Designing a nanobody against chromosomal protein MC1

Target, chromosomal protein MC1: MSEKKYFVLMENGKDTSTVYHNKQPRQAALKAANKGHKDIRLRERGTDKVHVFTGQRNQVPKPASAPAWLKGDTVWKANVSKVGIERL

Starting nanobody, numbered sequentially along its chain: QVQLVESGGGLVQAGASLRLSCAASGSSAFGIGDLVGWYRQAPGKQRELVAAIGADDSDTNYADSVKGRFTISRDRAKNMVYLQMNSLKPEDTAVYYCNFDRLEGGRFVSSWGQGTQVTVSS

Predicted structure:
Amino acid sequence: MSEKKYFVLMENGKDTSTVYHNKQPRQAALKAANKGHKDIRLRERGTDKVHVFTGQRNQVPKPASAPAWLKGDTVWKANVSKVGIERL
Amino acid sequence: QVQLVESGGGLVQAGASLRLSCAASGSSAFGIGDLVGWYRQAPGKQRELVAAIGADDSDTNYADSVKGRFTISRDRAKNMVYLQMNSLKPEDTAVYYCNFDRLEGGRFVSSWGQGTQVTVSS
């Protein structure tokens, strides 16, 4: 089992103040996609390794647990696709 | 875990206005697909939906009893949900609860505030 790592969200080639604490970079990327980020670059803190993902939202079937007021057959869920790794 | 804290309740005369605020805190407050709402519960009654916002901030839903008088809004940058309550009536007297639903592991998980009392005297 891998230990959790700190992933710093980058914008325009620079670190932002947003840091995710997760075992895998895909987990951090999903958090970024859930905030609406589409170009997701995550630097492992203390390294020059940058994980690159694209983020998007998809409709999925509405689960039975949805609140009663929510209309429609689908709900939105964030998704990510791995692009690769870049070194700074 | 999302934590919710309501404020802005109080005692007012019929016809007055109040603005309720709900502060959401915790990591990843307000993301894609997160649902927010205001519910209320009067003594001896079941909790009922007042107003809600779907995943898109323009997707609003209101109880018939408050349409035209109440407006729900969300500030994603400040992690706030608001309920502007105009033309208040004695029937609006209730504890108002902020609600947050997030899709986790294929099901929605609800978070609730502790509530704020609104009392409207005639």
């Amino acid at each position: 089992m891998s230990e959790k790592k700190y992933f710093v969200l980058m914008e325009n080639g620079k670190d932002t103040s947003t840091v995710y604490h997760n075992k895998q970079p895909r987990q951090a990327a999903l958090k970024a996609a859930n905030k609406g980020h589409k170009d997701i670059r995550l630097r492992e803190r203390g390294t020059d390794k940058v994980h690159v993902f694209t983020g998007q939202r998809n409709q999925v079937p509405k689960p039975a647990s949805a609140p009663a007021w929510l209309k429609g057959d689908t709900v939105w869920k964030a998704n990510v696709s791995k692009v690769g790794i870049e070194r700074l | 875990q999302v934590q919710l804290v309501e404020s802005g309740g109080g005692l007012v005369q019929a016809g007055a206005s109040l603005r309720l605020s709900c502060a959401a805190s915790g990591s990843s407050a307000f993301g894609i697909g997160d649902l927010v709402g205001w519910y209320r519960q009067a003594p001896g009654k079941q909790r009922e939906l007042v107003a809600a916002i779907g995943a898109d901030d323009s997707d609003t839903n209101y109880a018939d009893s408050v349409k035209g008088r109440f407006t729900i809004s969300r500030d994603r940058a400040k992690n706030m949900v608001y309920l502007q309550m105009n033309s208040l009536k004695p029937e609006d007297t209730a504890v108002y609860y902020c609600n947050f639903d997030r899709l986790e592991g294929g099901r929605f998980v609800s978070s609730w505030g502790q509530g704020t009392q609104v009392t409207v005297s005639s």

Every structure and every effect on binding described here is computed, not measured.

1. In the binder, CDR1 residue D34 grazes target N34, while CDR3 residue F108 rests against target P63, S65, A66, P67 and V75. What do D34S and F108M do? Result: Predicted affinity falls sharply, and the starting design remains the reference, the best so far. The nanobody docks differently, with M108 against target Q56 and N58, suggesting that the phenyl ring helps to set the pose.

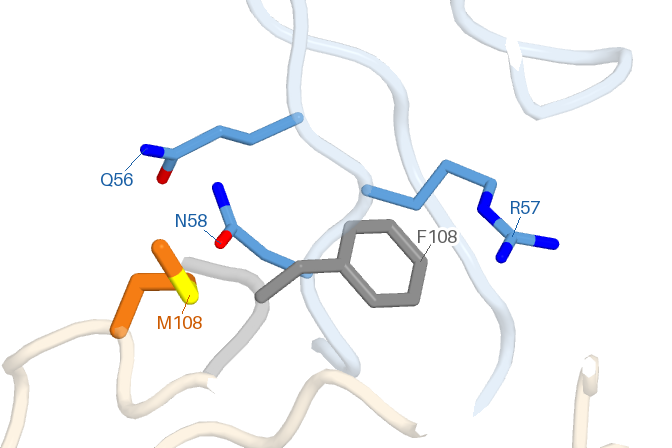
F108M near target Q56, R57 and N58, with the old binder overlaid on the new pose (old side chain gray, new orange, target residues blue). Throughout, dashed lines are the polar contacts of just the one model drawn; the text goes by what most predictions agree on, which may be fewer bonds.

2. In CDR1, G33 brushes target W76, and V36 brushes target W69. How do G33T and V36W fare? Result: The design ranks higher and becomes the reference. T33 lies against target W76 and K77, plausibly filling space that glycine leaves empty, while W36 makes little contact. Binder D56 also gains a salt bridge to target R57, though binder Y39 loses its hydrogen bond to target W69. Neither mutation is tested alone.

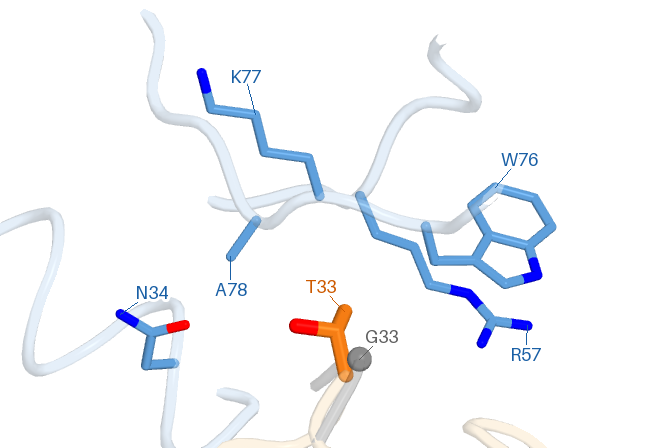
G33T with target N34, R57, W76, K77 and A78.

3. CDR1 residue I32 contacts target N34, K35 and G36, and nearby L35 contacts target P67, W69 and L70. What follows from I32L and L35Y? Result: The pair is predicted to be harmful and is dropped. Y35 hydrogen-bonds to the backbone of target W76, but these positions lose contact with target K35 and P67, which may outweigh the gain.

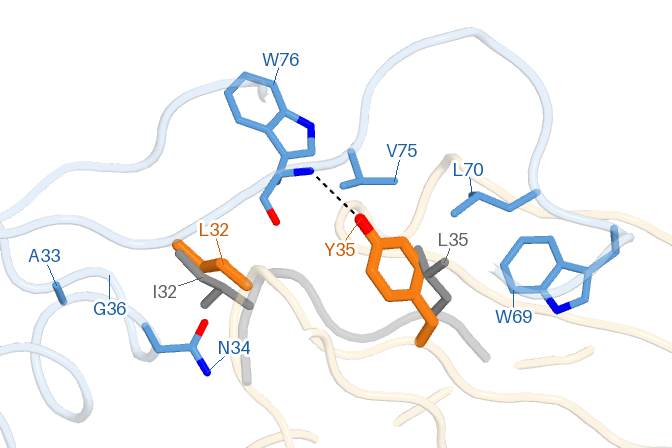
I32L and L35Y with target N34, G36, W69, L70 and W76.

4. I53 in CDR2 scarcely reaches target W69, and L103 in CDR3 leans on target K77. What about I53D with L103Y? Result: This design ranks far lower, with no reliable pose to inspect. A charge at a possibly buried position, or a bulky ring beside target K77, could be responsible.

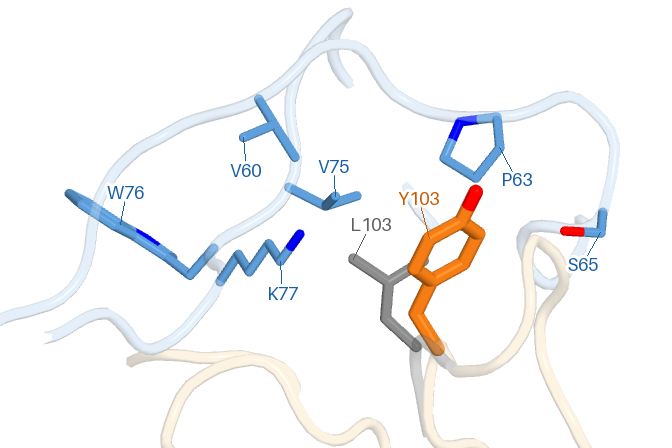
L103Y, overlaid on the earlier pose, near target V75, W76 and K77.

5. In CDR2, G54 skims target W69 and N61 hydrogen-bonds to its backbone; in CDR3, R107 skims target S65 and F108 lies along the target's P63–P67 loop. What happens with G54I, N61R, R107Y and F108T? Result: Predicted affinity drops steeply, and the nanobody cannot be placed with confidence. Losing the ring at 108 is one of several possible causes.

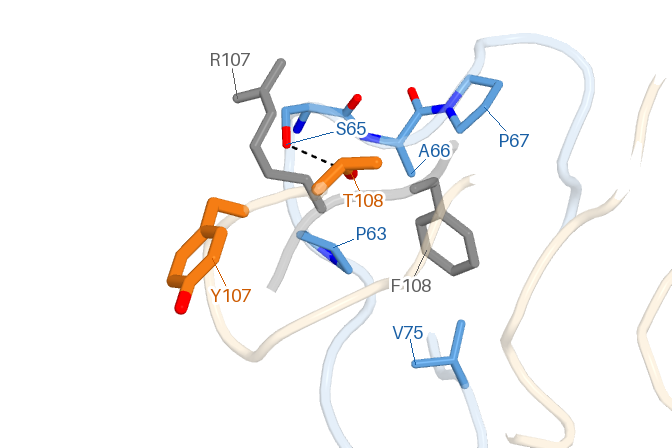
F108T and R107Y with target P63, S65, A66, P67 and V75.

6. Binder T33 sits against target W76 and K77, and binder F108 against the P63–P67 loop. What do T33I and F108M bring? Result: The design is a much poorer predicted binder, without a dependable pose. Both new side chains are hydrophobic, so hydrophobicity alone seems insufficient.

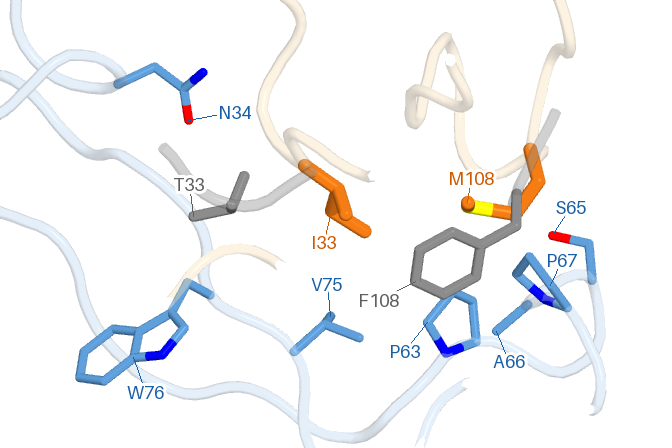
F108M and T33I with target N34, P63, P67, V75 and W76.

7. F30 in CDR1 only brushes target N34 and K35, while binder F108 covers the target loop and V75. How does F30E with F108L compare? Result: It ranks far below the reference, and no convincing complex emerges. Leucine may be a poor substitute for a flat ring, although the new charge could also matter.

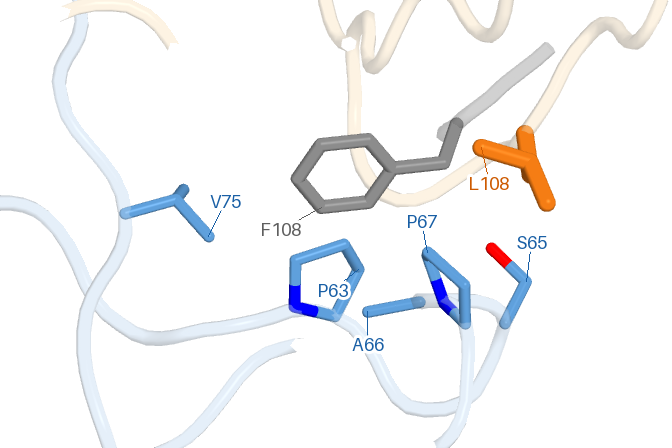
F108L with target P63, S65, A66, P67 and V75.

8. Binder I32 touches target N34, K35 and G36, and shares a backbone hydrogen bond with N34. What does I32L do alone? Result: Predicted affinity falls. The hydrogen bond survives, but packing against target K35 and G36 disappears, probably because moving the side chain's branch spoils the fit in this setting.

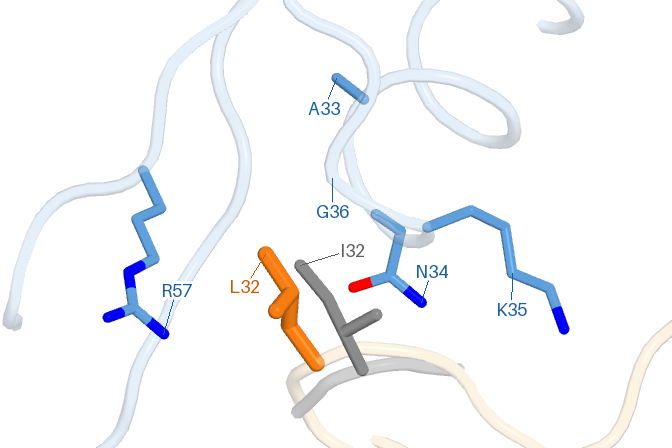
I32L with target N34, K35, G36 and R57.

9. D56 in CDR2 pairs with target R57, and binder F108 spans the target loop. Where do D56G and F108I leave the design? Result: It ranks lower, so design 2 remains the reference. The pose shifts, the salt bridge goes, and I108 retains target S65 and A66 but loses P63, P67 and V75. Either mutation could contribute.

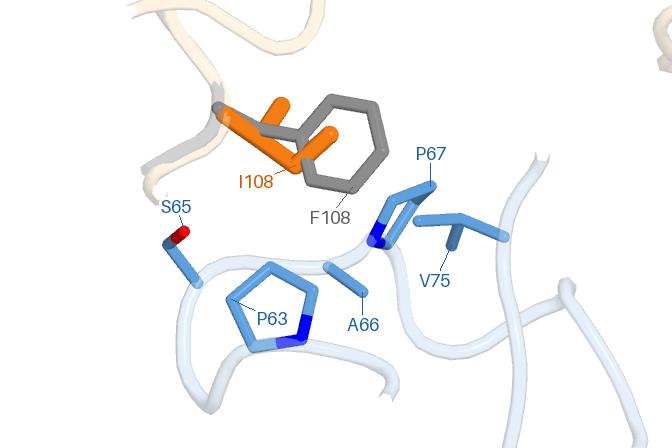
F108I with target P63, S65, A66, P67 and V75.

10. In CDR1, S28 has no stable contact, F30 grazes target N34 and K35, and L35 meets target P67, W69 and L70; in CDR2, A55 meets target W76. What comes of S28G, F30L, L35Y and A55P? Result: Predicted affinity rises, and all four pass into the new reference. Y35 hydrogen-bonds to the backbone of target W76, and P55 keeps the packing against that residue. Binder S27, G28 and I32 gain hydrogen bonds to target K31, N34 and R57, respectively. These bonds may explain the gain, but no single mutation can be credited.

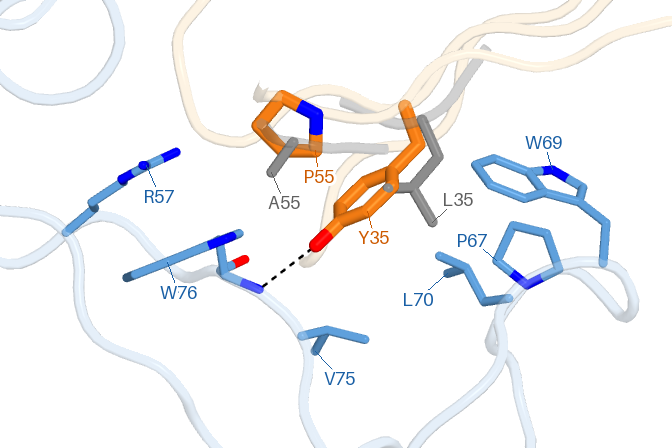
L35Y and A55P with target W69, L70, V75 and W76.

11. W36 in CDR1 makes only glancing contact with target W69. What is the effect of W36L? Result: The mutation is predicted to be helpful, and this design becomes the reference. L36 hardly touches the target either, so the effect is probably indirect. Binder Y35 now reaches target V75, and binder L30 and N61 gain hydrogen bonds to target K35 and W69, while binder S27 and G28 lose theirs.

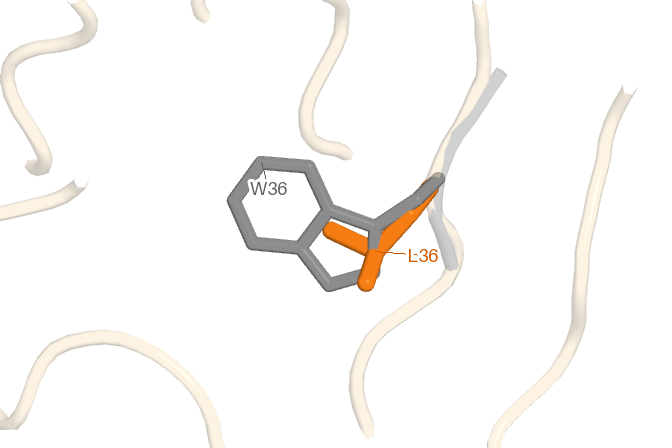
W36L, with no target residue close enough to draw.

12. The backbone of binder L30 hydrogen-bonds to target K35, binder G31 skims target N34 and K35, and in CDR3, G106 skims target P63 while F108 covers the loop. What about L30A, G31K, G106Q and F108Y together? Result: The design ranks far lower and has no trustworthy pose. Tyrosine's hydroxyl may suit this site poorly, or replacing two glycines may strain the binder's loops.

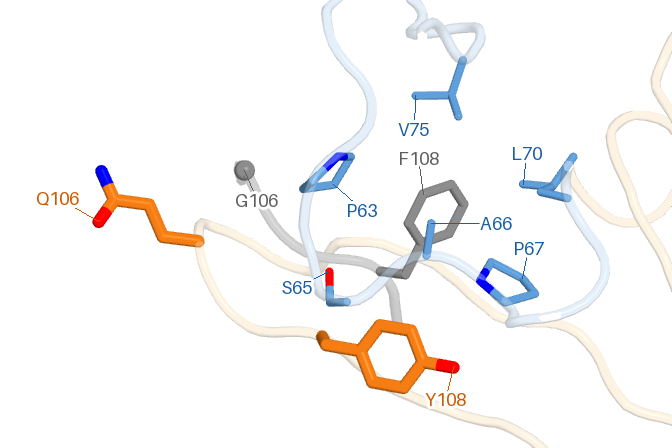
F108Y and G106Q, overlaid on the earlier pose, near target P63, S65, P67 and V75.

13. Binder D56 forms a salt bridge with target R57. What does D56G do by itself? Result: It makes a poorer predicted binder. G56 has no lasting target contact, which suggests that the charge pair is useful.

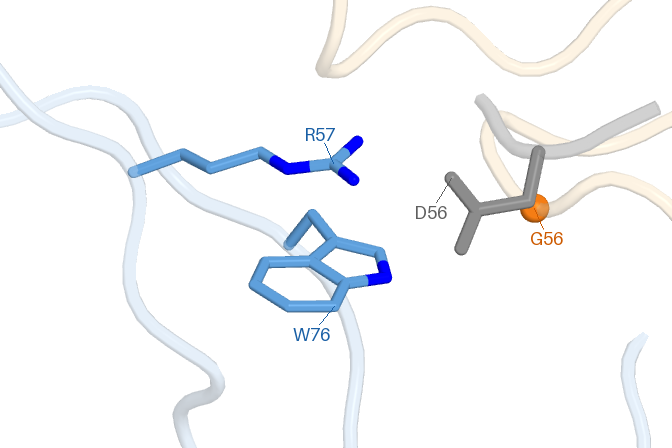
D56G with target R57 and W76.

14. Binder I32 now lies against target N34, G36 and R57, with backbone hydrogen bonds to N34 and R57. How does I32L fare here? Result: It is predicted to be harmless, but brings no gain and is not kept. L32 loses packing against target R57 yet preserves the hydrogen bonds and, unlike in design 8, the G36 contact. Its cost apparently depends on the surrounding residues.

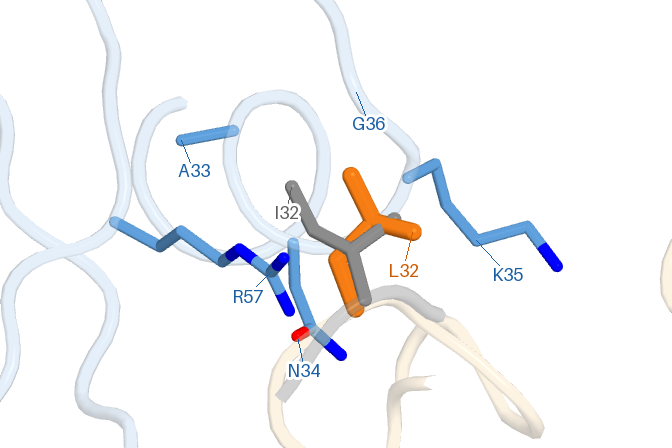
I32L with target A33, N34, K35, G36 and R57.

15. D57 in CDR2 has no consistent contact with the target. Does D57P matter? Result: Predicted affinity is essentially unchanged, and the reference stands. P57 makes no steady contact either, and the loop seems to tolerate its rigidity.

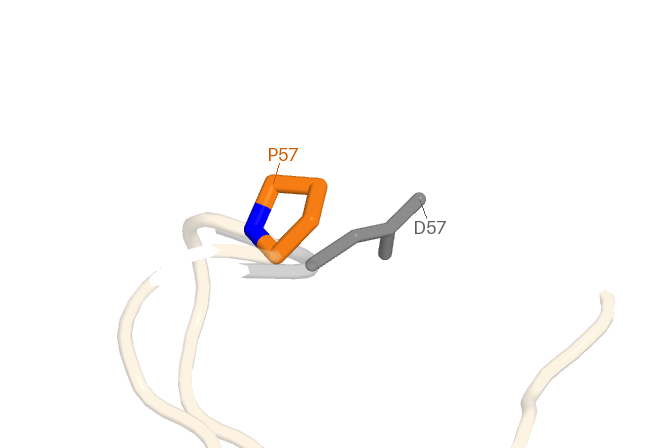
D57P, with no target residue near enough to show.

16. G31 in CDR1 lightly touches target N34 and K35. What happens with G31T? Result: The design ranks lower. T31 settles against target N34, but binder T33 and D34 each lose a hydrogen bond to N34, and binder R76 loses one to target K35. The added side chain probably disturbs this polar network.

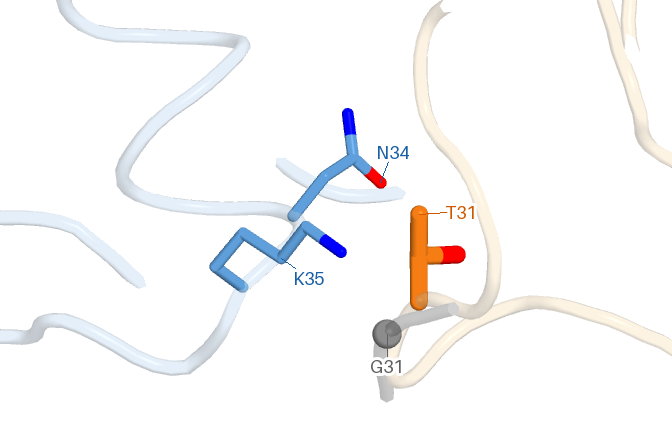
G31T with target N34 and K35.

The best design overall is design 11, which carries S28G, F30L, G33T, L35Y, V36L and A55P. It ranks far above the start, and its interface is predicted with confidence.

Final sequence: QVQLVESGGGLVQAGASLRLSCAASGSGALGITDYLGWYRQAPGKQRELVAAIGPDDSDTNYADSVKGRFTISRDRAKNMVYLQMNSLKPEDTAVYYCNFDRLEGGRFVSSWGQGTQVTVSS

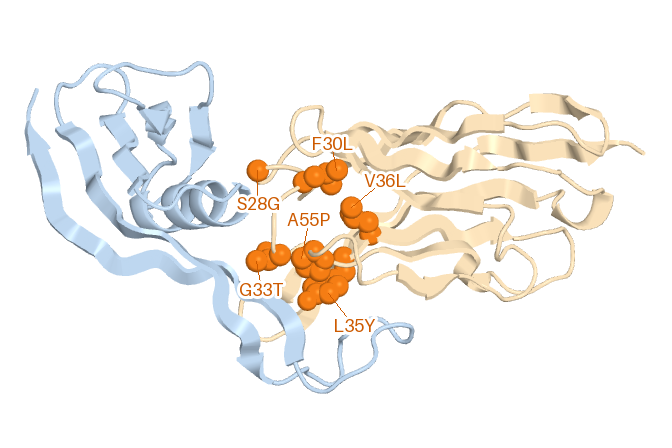
The final complex, with the target pale blue, the binder pale orange and side chains that differ from the start as orange spheres.

What, then, does MC1 want from a binder? The predictions favor phenylalanine at binder position 108, against the target's P63–P67 loop and V75. Every design replacing it ranks lower, although each also carries other mutations. In CDR1 they favor isoleucine at 32 beside target N34, threonine at 33 for both packing and hydrogen bonding, and, in combination with other changes, tyrosine at 35 against target W69, L70 and V75. Leucine is preferred to tryptophan at binder position 36, and aspartate at 56 complements target R57.

The predictions argue against removing that salt bridge, replacing binder G31 with threonine, or combining I53D with L103Y. A new contact seems worthwhile mainly when the packing and hydrogen bonds around it hold together.